The target is the Transcriptional regulator HTH-type FeoC domain-containing protein from Pseudomonadota.

Target sequence: MILSRVSAYLKQHRQASLLDMSIGLDTDAEALRGMLDVLQRKGRVHKLPSGTACGGGCNKCSSDTIELYAWAGPA

Starting binder sequence: NPLTPEERIIDEALKKKFMKMVVIFIKDLMKDYSKEEFEDLFNALKKIIENMDIEQAMEVAAELIMEFFDMSEEEYEKAAEKGMKKAN

Folding the sequences together gives this model.
Amino acid sequence: MILSRVSAYLKQHRQASLLDMSIGLDTDAEALRGMLDVLQRKGRVHKLPSGTACGGGCNKCSSDTIELYAWAGPA
Amino acid sequence: NPLTPEERIIDEALKKKFMKMVVIFIKDLMKDYSKEEFEDLFNALKKIIENMDIEQAMEVAAELIMEFFDMSEEEYEKAAEKGMKKAN
């Protein structure tokens, strides 16, 4: 059920970093990358460009290190 | 929850065997797919198997294969049965 939880998490939040998902879903970040790569191929998610905003309030976020994903599947 | 040294050796062996079976399985399913599509699925499965407990890895790998190939659970089970015969 982990893959469906990843999809639901992104659908609910609209955008999430890989770190946010790793913490929120208690799942290893590398394993999540694999899942997200397949979901992206299937058109369910998009990986956002480097430099996308890190939530508007965090000065300590490095835009170069933030991997952001957005929901792109059915509404 | 930490594995003993003996359990870790068994867990690693199970992961190697599972990965071999999965590679054979997806090669059979991917006869009509491009090399890039195979590599994307293979790399995704490798990340899951290397970074999760074998029990979780087996569950997630099944979900991912079903998602990639748009398979029902019944279709997945039939294909997995054939793949296990080839893995012997």

Every structure and outcome here is a computed view of the interface, not a lab measurement.

## Variant 1: M52E and E63I

Q: What do the binder mutations M52E and E63I do to the interaction with the target?

A: They are predicted to loosen it greatly. In the starting binder, loop residue M52 rests against target A31, while E63 in helix 3 hydrogen-bonds to the backbone of target M1, I2 and L3. The variant cannot be placed reliably on the target. Isoleucine's side chain cannot form those hydrogen bonds, and glutamate brings charge to a nonpolar contact, so either could be responsible.

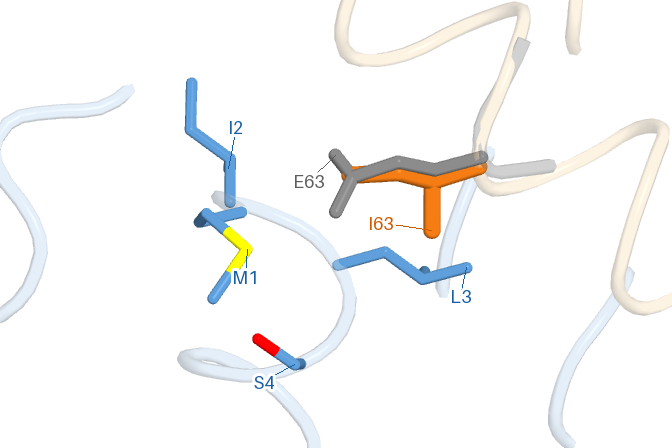
E63I near target M1, I2, L3 and S4, with the variant laid onto the earlier design's pose, the old side chain gray, the new one orange and target residues blue. Each close-up shows one of several predicted models, with close polar atoms joined by dashes; the text follows the consensus of the predictions, so the two can differ.

## Variant 2: K47R and L64K

Q: Briefly: K47R with L64K, and binding?

A: The pair severely impairs predicted binding. K47 in binder helix 2 originally forms a salt bridge with target D37, and L64 in helix 3 nestles against target L3 and V38. No dependable arrangement emerges for the variant. Arginine preserves the positive charge, so lysine in a hydrophobic patch is the likelier cause.

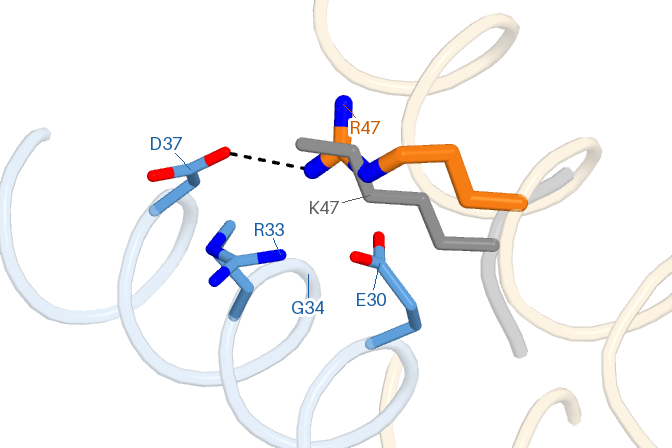
K47R beside target E30, R33, G34 and D37.

## Variant 3: L64F

Q: What is the binding consequence of L64F?

A: Decline, and the predicted drop is large. With phenylalanine replacing the leucine against target L3 and V38, the binder's placement becomes uncertain. Both side chains are hydrophobic, which suggests that this patch also selects for size and shape.

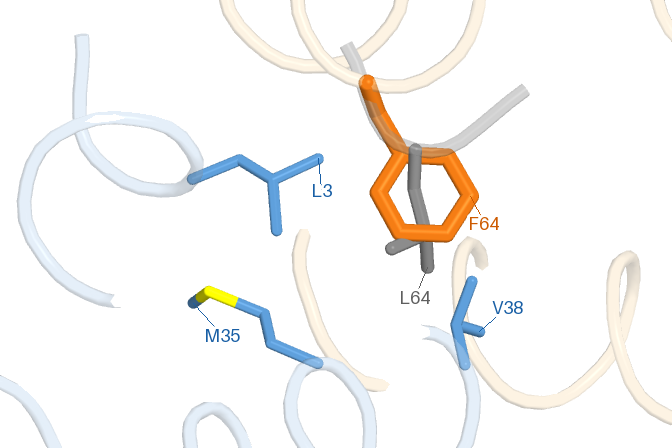
L64F with target L3, M35 and V38.

## Variant 4: I48M

Q: How does I48M affect the interaction with the target?

A: It loosens the modelled interaction sharply. I48 in binder helix 2 lies against target A31 and M35, whereas the methionine version has no well-defined binding mode. A longer, more flexible side chain may fit poorly where a compact, branched one sits.

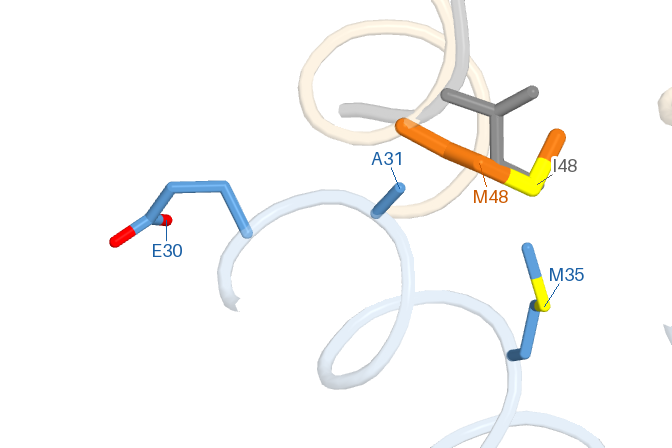
I48M alongside target E30, A31 and M35.

## Variant 5: I48L, N51K and D70Y

Q: In short, what do I48L, N51K and D70Y mean for binding?

A: They impair it heavily in the prediction, so the starting design remains the running best. Besides altering position 48, they replace helix 2 residue N51, which touches target D28 and E30, and loop residue D70, which forms a salt bridge with target K42. The resulting complex is too uncertain to read, and no single mutation can be blamed.

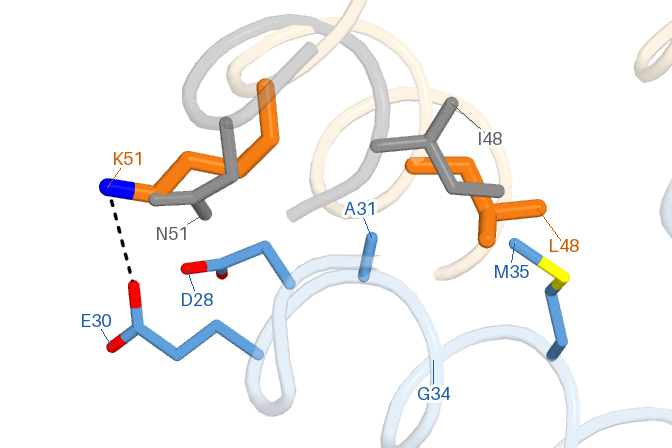
N51K and I48L near target D28, E30, A31, G34 and M35.

## Variant 6: E37D and D40E

Q: Which word sums up binding with E37D and D40E?

A: Improvement, as computed, and this becomes the running best. Both helix 2 positions keep their salt bridges to target R41, and the longer E40 now also lies against that arginine. Elsewhere, binder K47 gains contact with target R33, and binder M52 with target M35. Extra reach at position 40 may help, though the two mutations are not separated here.

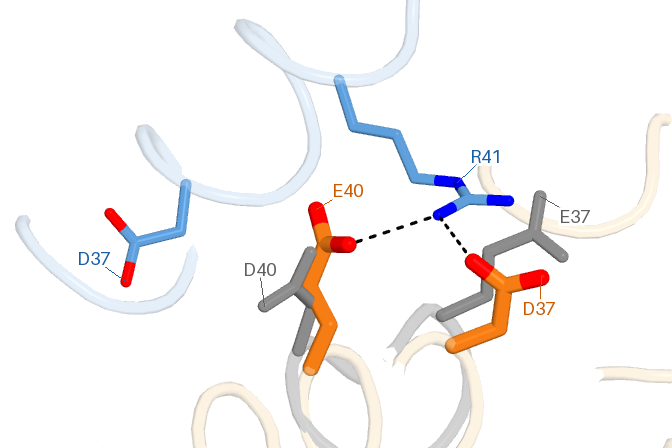
Binder mutations D40E and E37D with target D37 and R41.

## Variant 7: K47Y and I48N

Q: What happens to the interaction with K47Y and I48N?

A: It is predicted to become much looser. Binder K47 lies across target E30, R33 and G34 and pairs with target D37. Tyrosine gives up that salt bridge, hydrogen-bonding to target D28 and touching E30 and A31, while position 48 trades target M35 for A31.

Binder N51 loses target D28 and E30, binder M52 loses A31, and binder E40 ends up near the like-charged target D37. The new hydrogen bond apparently cannot offset this disruption.

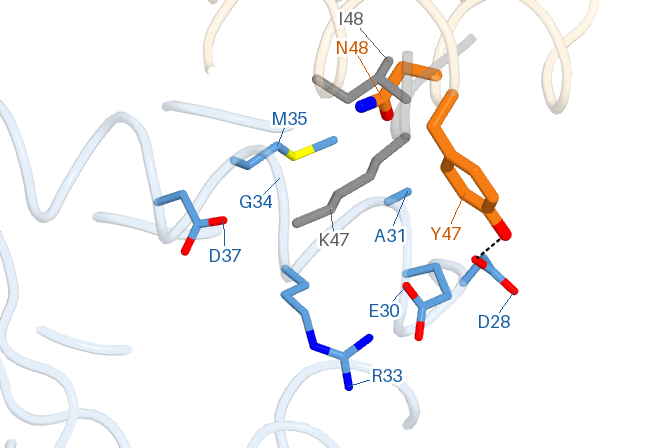
K47Y and I48N among target D28, E30, A31, R33, G34, M35 and D37.

## Variant 8: E40D, F68V and D70Y

Q: Briefly: E40D, F68V and D70Y, and binding?

A: They impair predicted binding. The shorter D40 loses its salt bridge to target R41. F68 in binder helix 3 leans on target V38 and R41 and makes a backbone hydrogen bond to K42, but valine only grazes V38 and K42. Y70 replaces the salt bridge to target K42 with a hydrogen bond and packing. Binder K47 and M52 also lose some contact, so the cost may be shared.

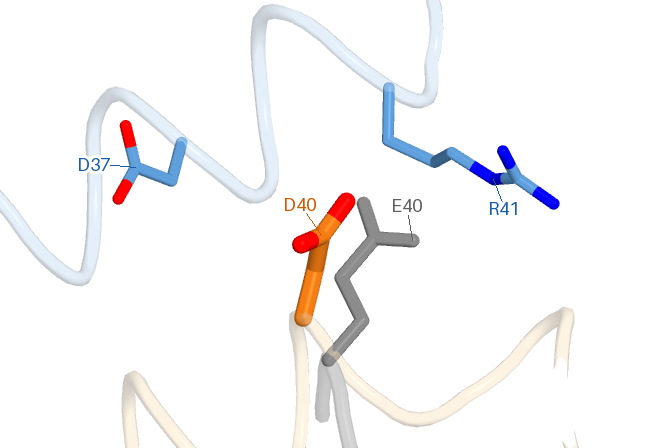
E40D next to target D37 and R41.

## Variant 9: K47W

Q: How does binding fare with K47W?

A: Decline, a steep one in the prediction. Tryptophan settles against target D28, E30 and A31, abandoning R33, G34 and the salt bridge to target D37. Binder I48 loses target M35, and binder N51 again loses D28 and E30. As with tyrosine, a bulky ring seems to displace its neighbors from their contacts.

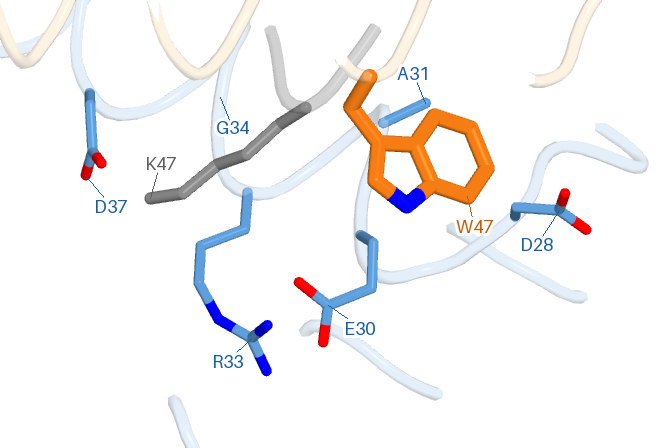
K47W with target D28, E30, A31, R33, G34 and D37.

## Variant 10: E67A

Q: What does E67A do to the interaction with the target?

A: It loosens the computed interaction. E67 in binder helix 3 rests against target L3 and L39 while its carboxylate pairs with target R44. Alanine merely brushes target L3 and K42, and binder K47 loses touch with R33. Both the length and the charge of glutamate probably count here.

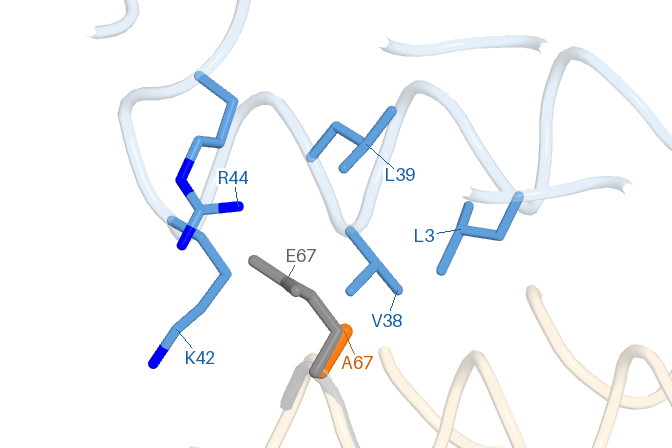
E67A near target L3, V38, L39, K42 and R44.

## Variant 11: V60M and F68A

Q: The short version: V60M with F68A, and binding?

A: Together they are expected to impair it badly. V60 in binder helix 3 sits against target I2 and M35, and F68 covers target V38 and R41. With both changed, the binder finds no convincing position. Methionine may crowd one site while alanine leaves a gap at the other.

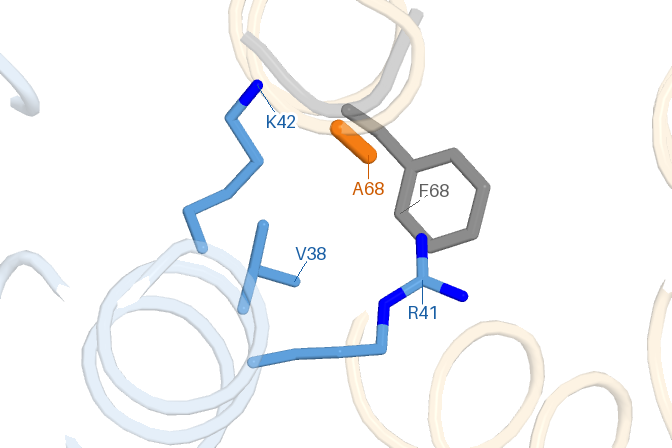
F68A beside target V38, R41 and K42.

## Variant 12: D53R

Q: What verdict describes the effect of D53R on binding?

A: Improvement, in the prediction, so R53 joins D37 and E40 in the running best. Neither aspartate nor arginine makes a lasting contact with the target from this binder loop position, so the contacts do not explain the gain.

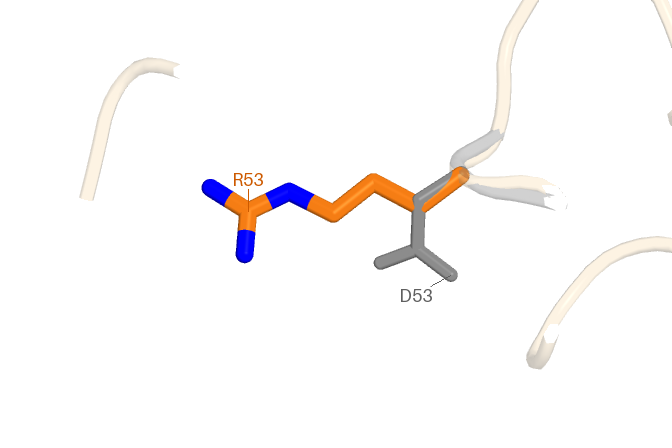
D53R, with no target residue close enough to be drawn.

## Variant 13: D37Q

Q: How does binder mutation D37Q change the interaction?

A: It is predicted to loosen it. Glutamine still touches target R41 but cannot form the aspartate's salt bridge. Since nothing else is mutated, this suggests that negative charge matters at binder position 37.

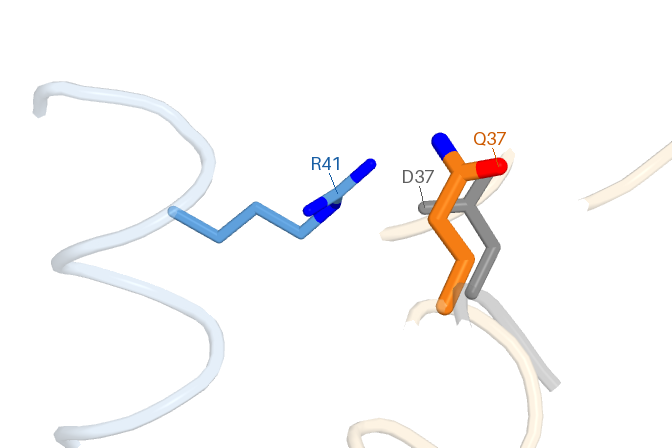
Binder mutation D37Q with target R41.

## Variant 14: A44Y and D70Y

Q: In brief, what do A44Y and D70Y do for binding?

A: They greatly impair modelled binding. A44 in binder helix 2 sits against target G34, where the absence of a side chain lets the helices approach closely. The variant has no trustworthy placement. Tyrosine probably cannot fit that space, although D70Y also removes the charge that pairs with target K42.

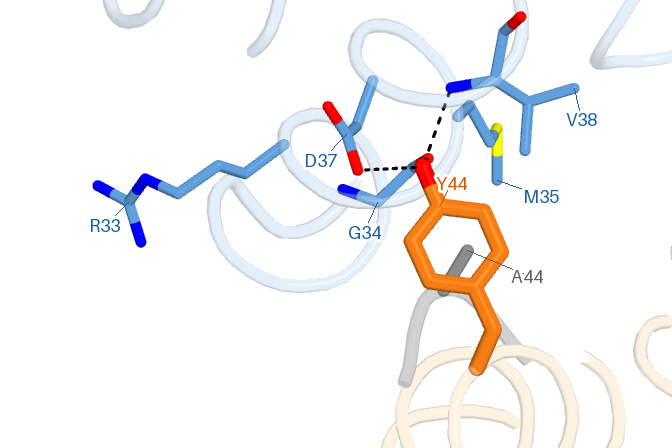
A44Y among target R33, G34, M35, D37 and V38.

## Variant 15: K47L

Q: What effect does K47L have on binding?

A: None to speak of is predicted, and the running best keeps K47. Leucine loses the salt bridge to target D37 but still lies across target E30, R33 and G34. That packing, which both aromatic replacements disturb, seems to matter more than the charge.

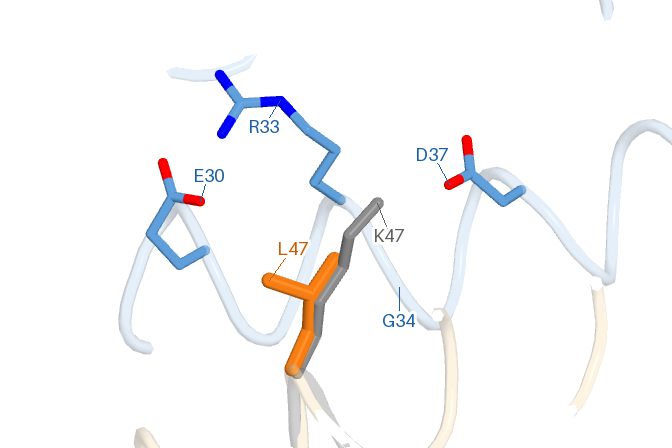
K47L alongside target E30, R33, G34 and D37.

## Variant 16: D37E, I48V and V60T

Q: What do binder mutations D37E, I48V and V60T do to the interaction?

A: They tighten the predicted interaction, and all three are kept. E37 maintains the salt bridge to target R41. The smaller V48 touches target A31 as well as M35, while T60 retains M35 but lets go of I2. Binder E63 adds a hydrogen bond to the backbone of target S4, and binder E67 reaches V38. Compact, branched side chains may let the helices settle better, but no mutation can be credited alone.

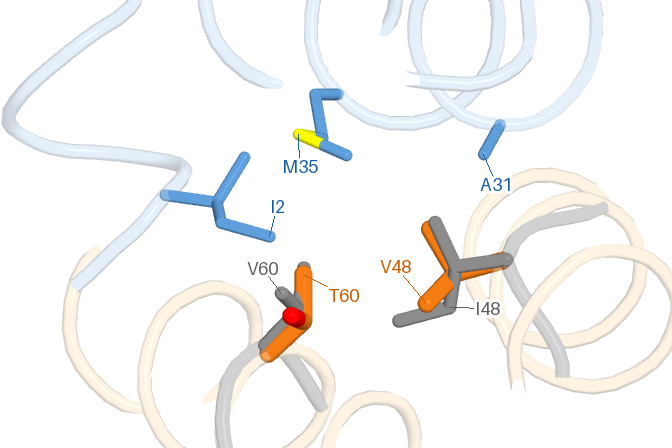
I48V and V60T with target I2, A31 and M35.

## What this target wants

Variant 16 is the best design overall, with a confidently modelled interface and far better predicted binding than the start. It carries D40E, I48V, D53R and V60T, with position 37 back at its original glutamate.

Final binder sequence: NPLTPEERIIDEALKKKFMKMVVIFIKDLMKDYSKEEFEELFNALKKVIENMRIEQAMETAAELIMEFFDMSEEEYEKAAEKGMKKAN

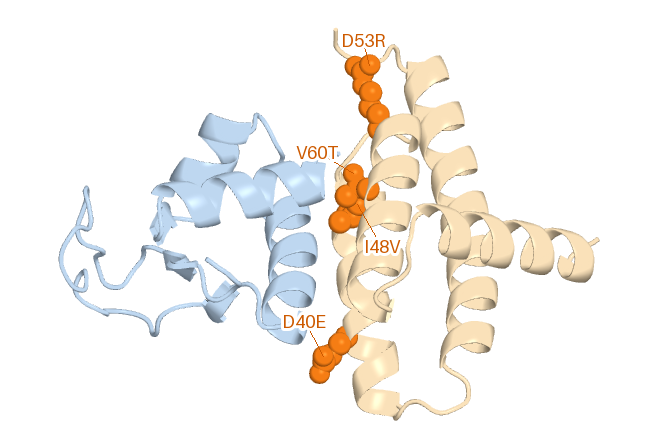
The whole final complex, with the target pale blue, the binder pale orange and side chains that differ from the start as orange spheres.

The predictions favor a closely fitted, mostly nonpolar center on binder helices 2 and 3. That means a small A44 against target G34, leucine at 64 against L3, M35 and V38, and compact, beta-branched residues at 48 and 60 around target M35. The best design also keeps M52 on target A31 and M35, and F68 on V38 and R41. The evidence for 44, 52, 60 and 68 comes only from combined mutations.

Around that center, the predictions favor acidic side chains: binder 37 and 40 facing target R41, E67 facing R44 and, less certainly, D70 facing K42 and E63 bonding to the target's N-terminal backbone. Binder position 47 accepts lysine or leucine lying across target E30, R33 and G34.

The predictions argue against aromatic bulk at binder positions 47 and 64, methionine at 48, and removing the acid at 37 or 67. Tyrosine at 44, a charge at 64 and a small residue at 68 are probably best avoided too.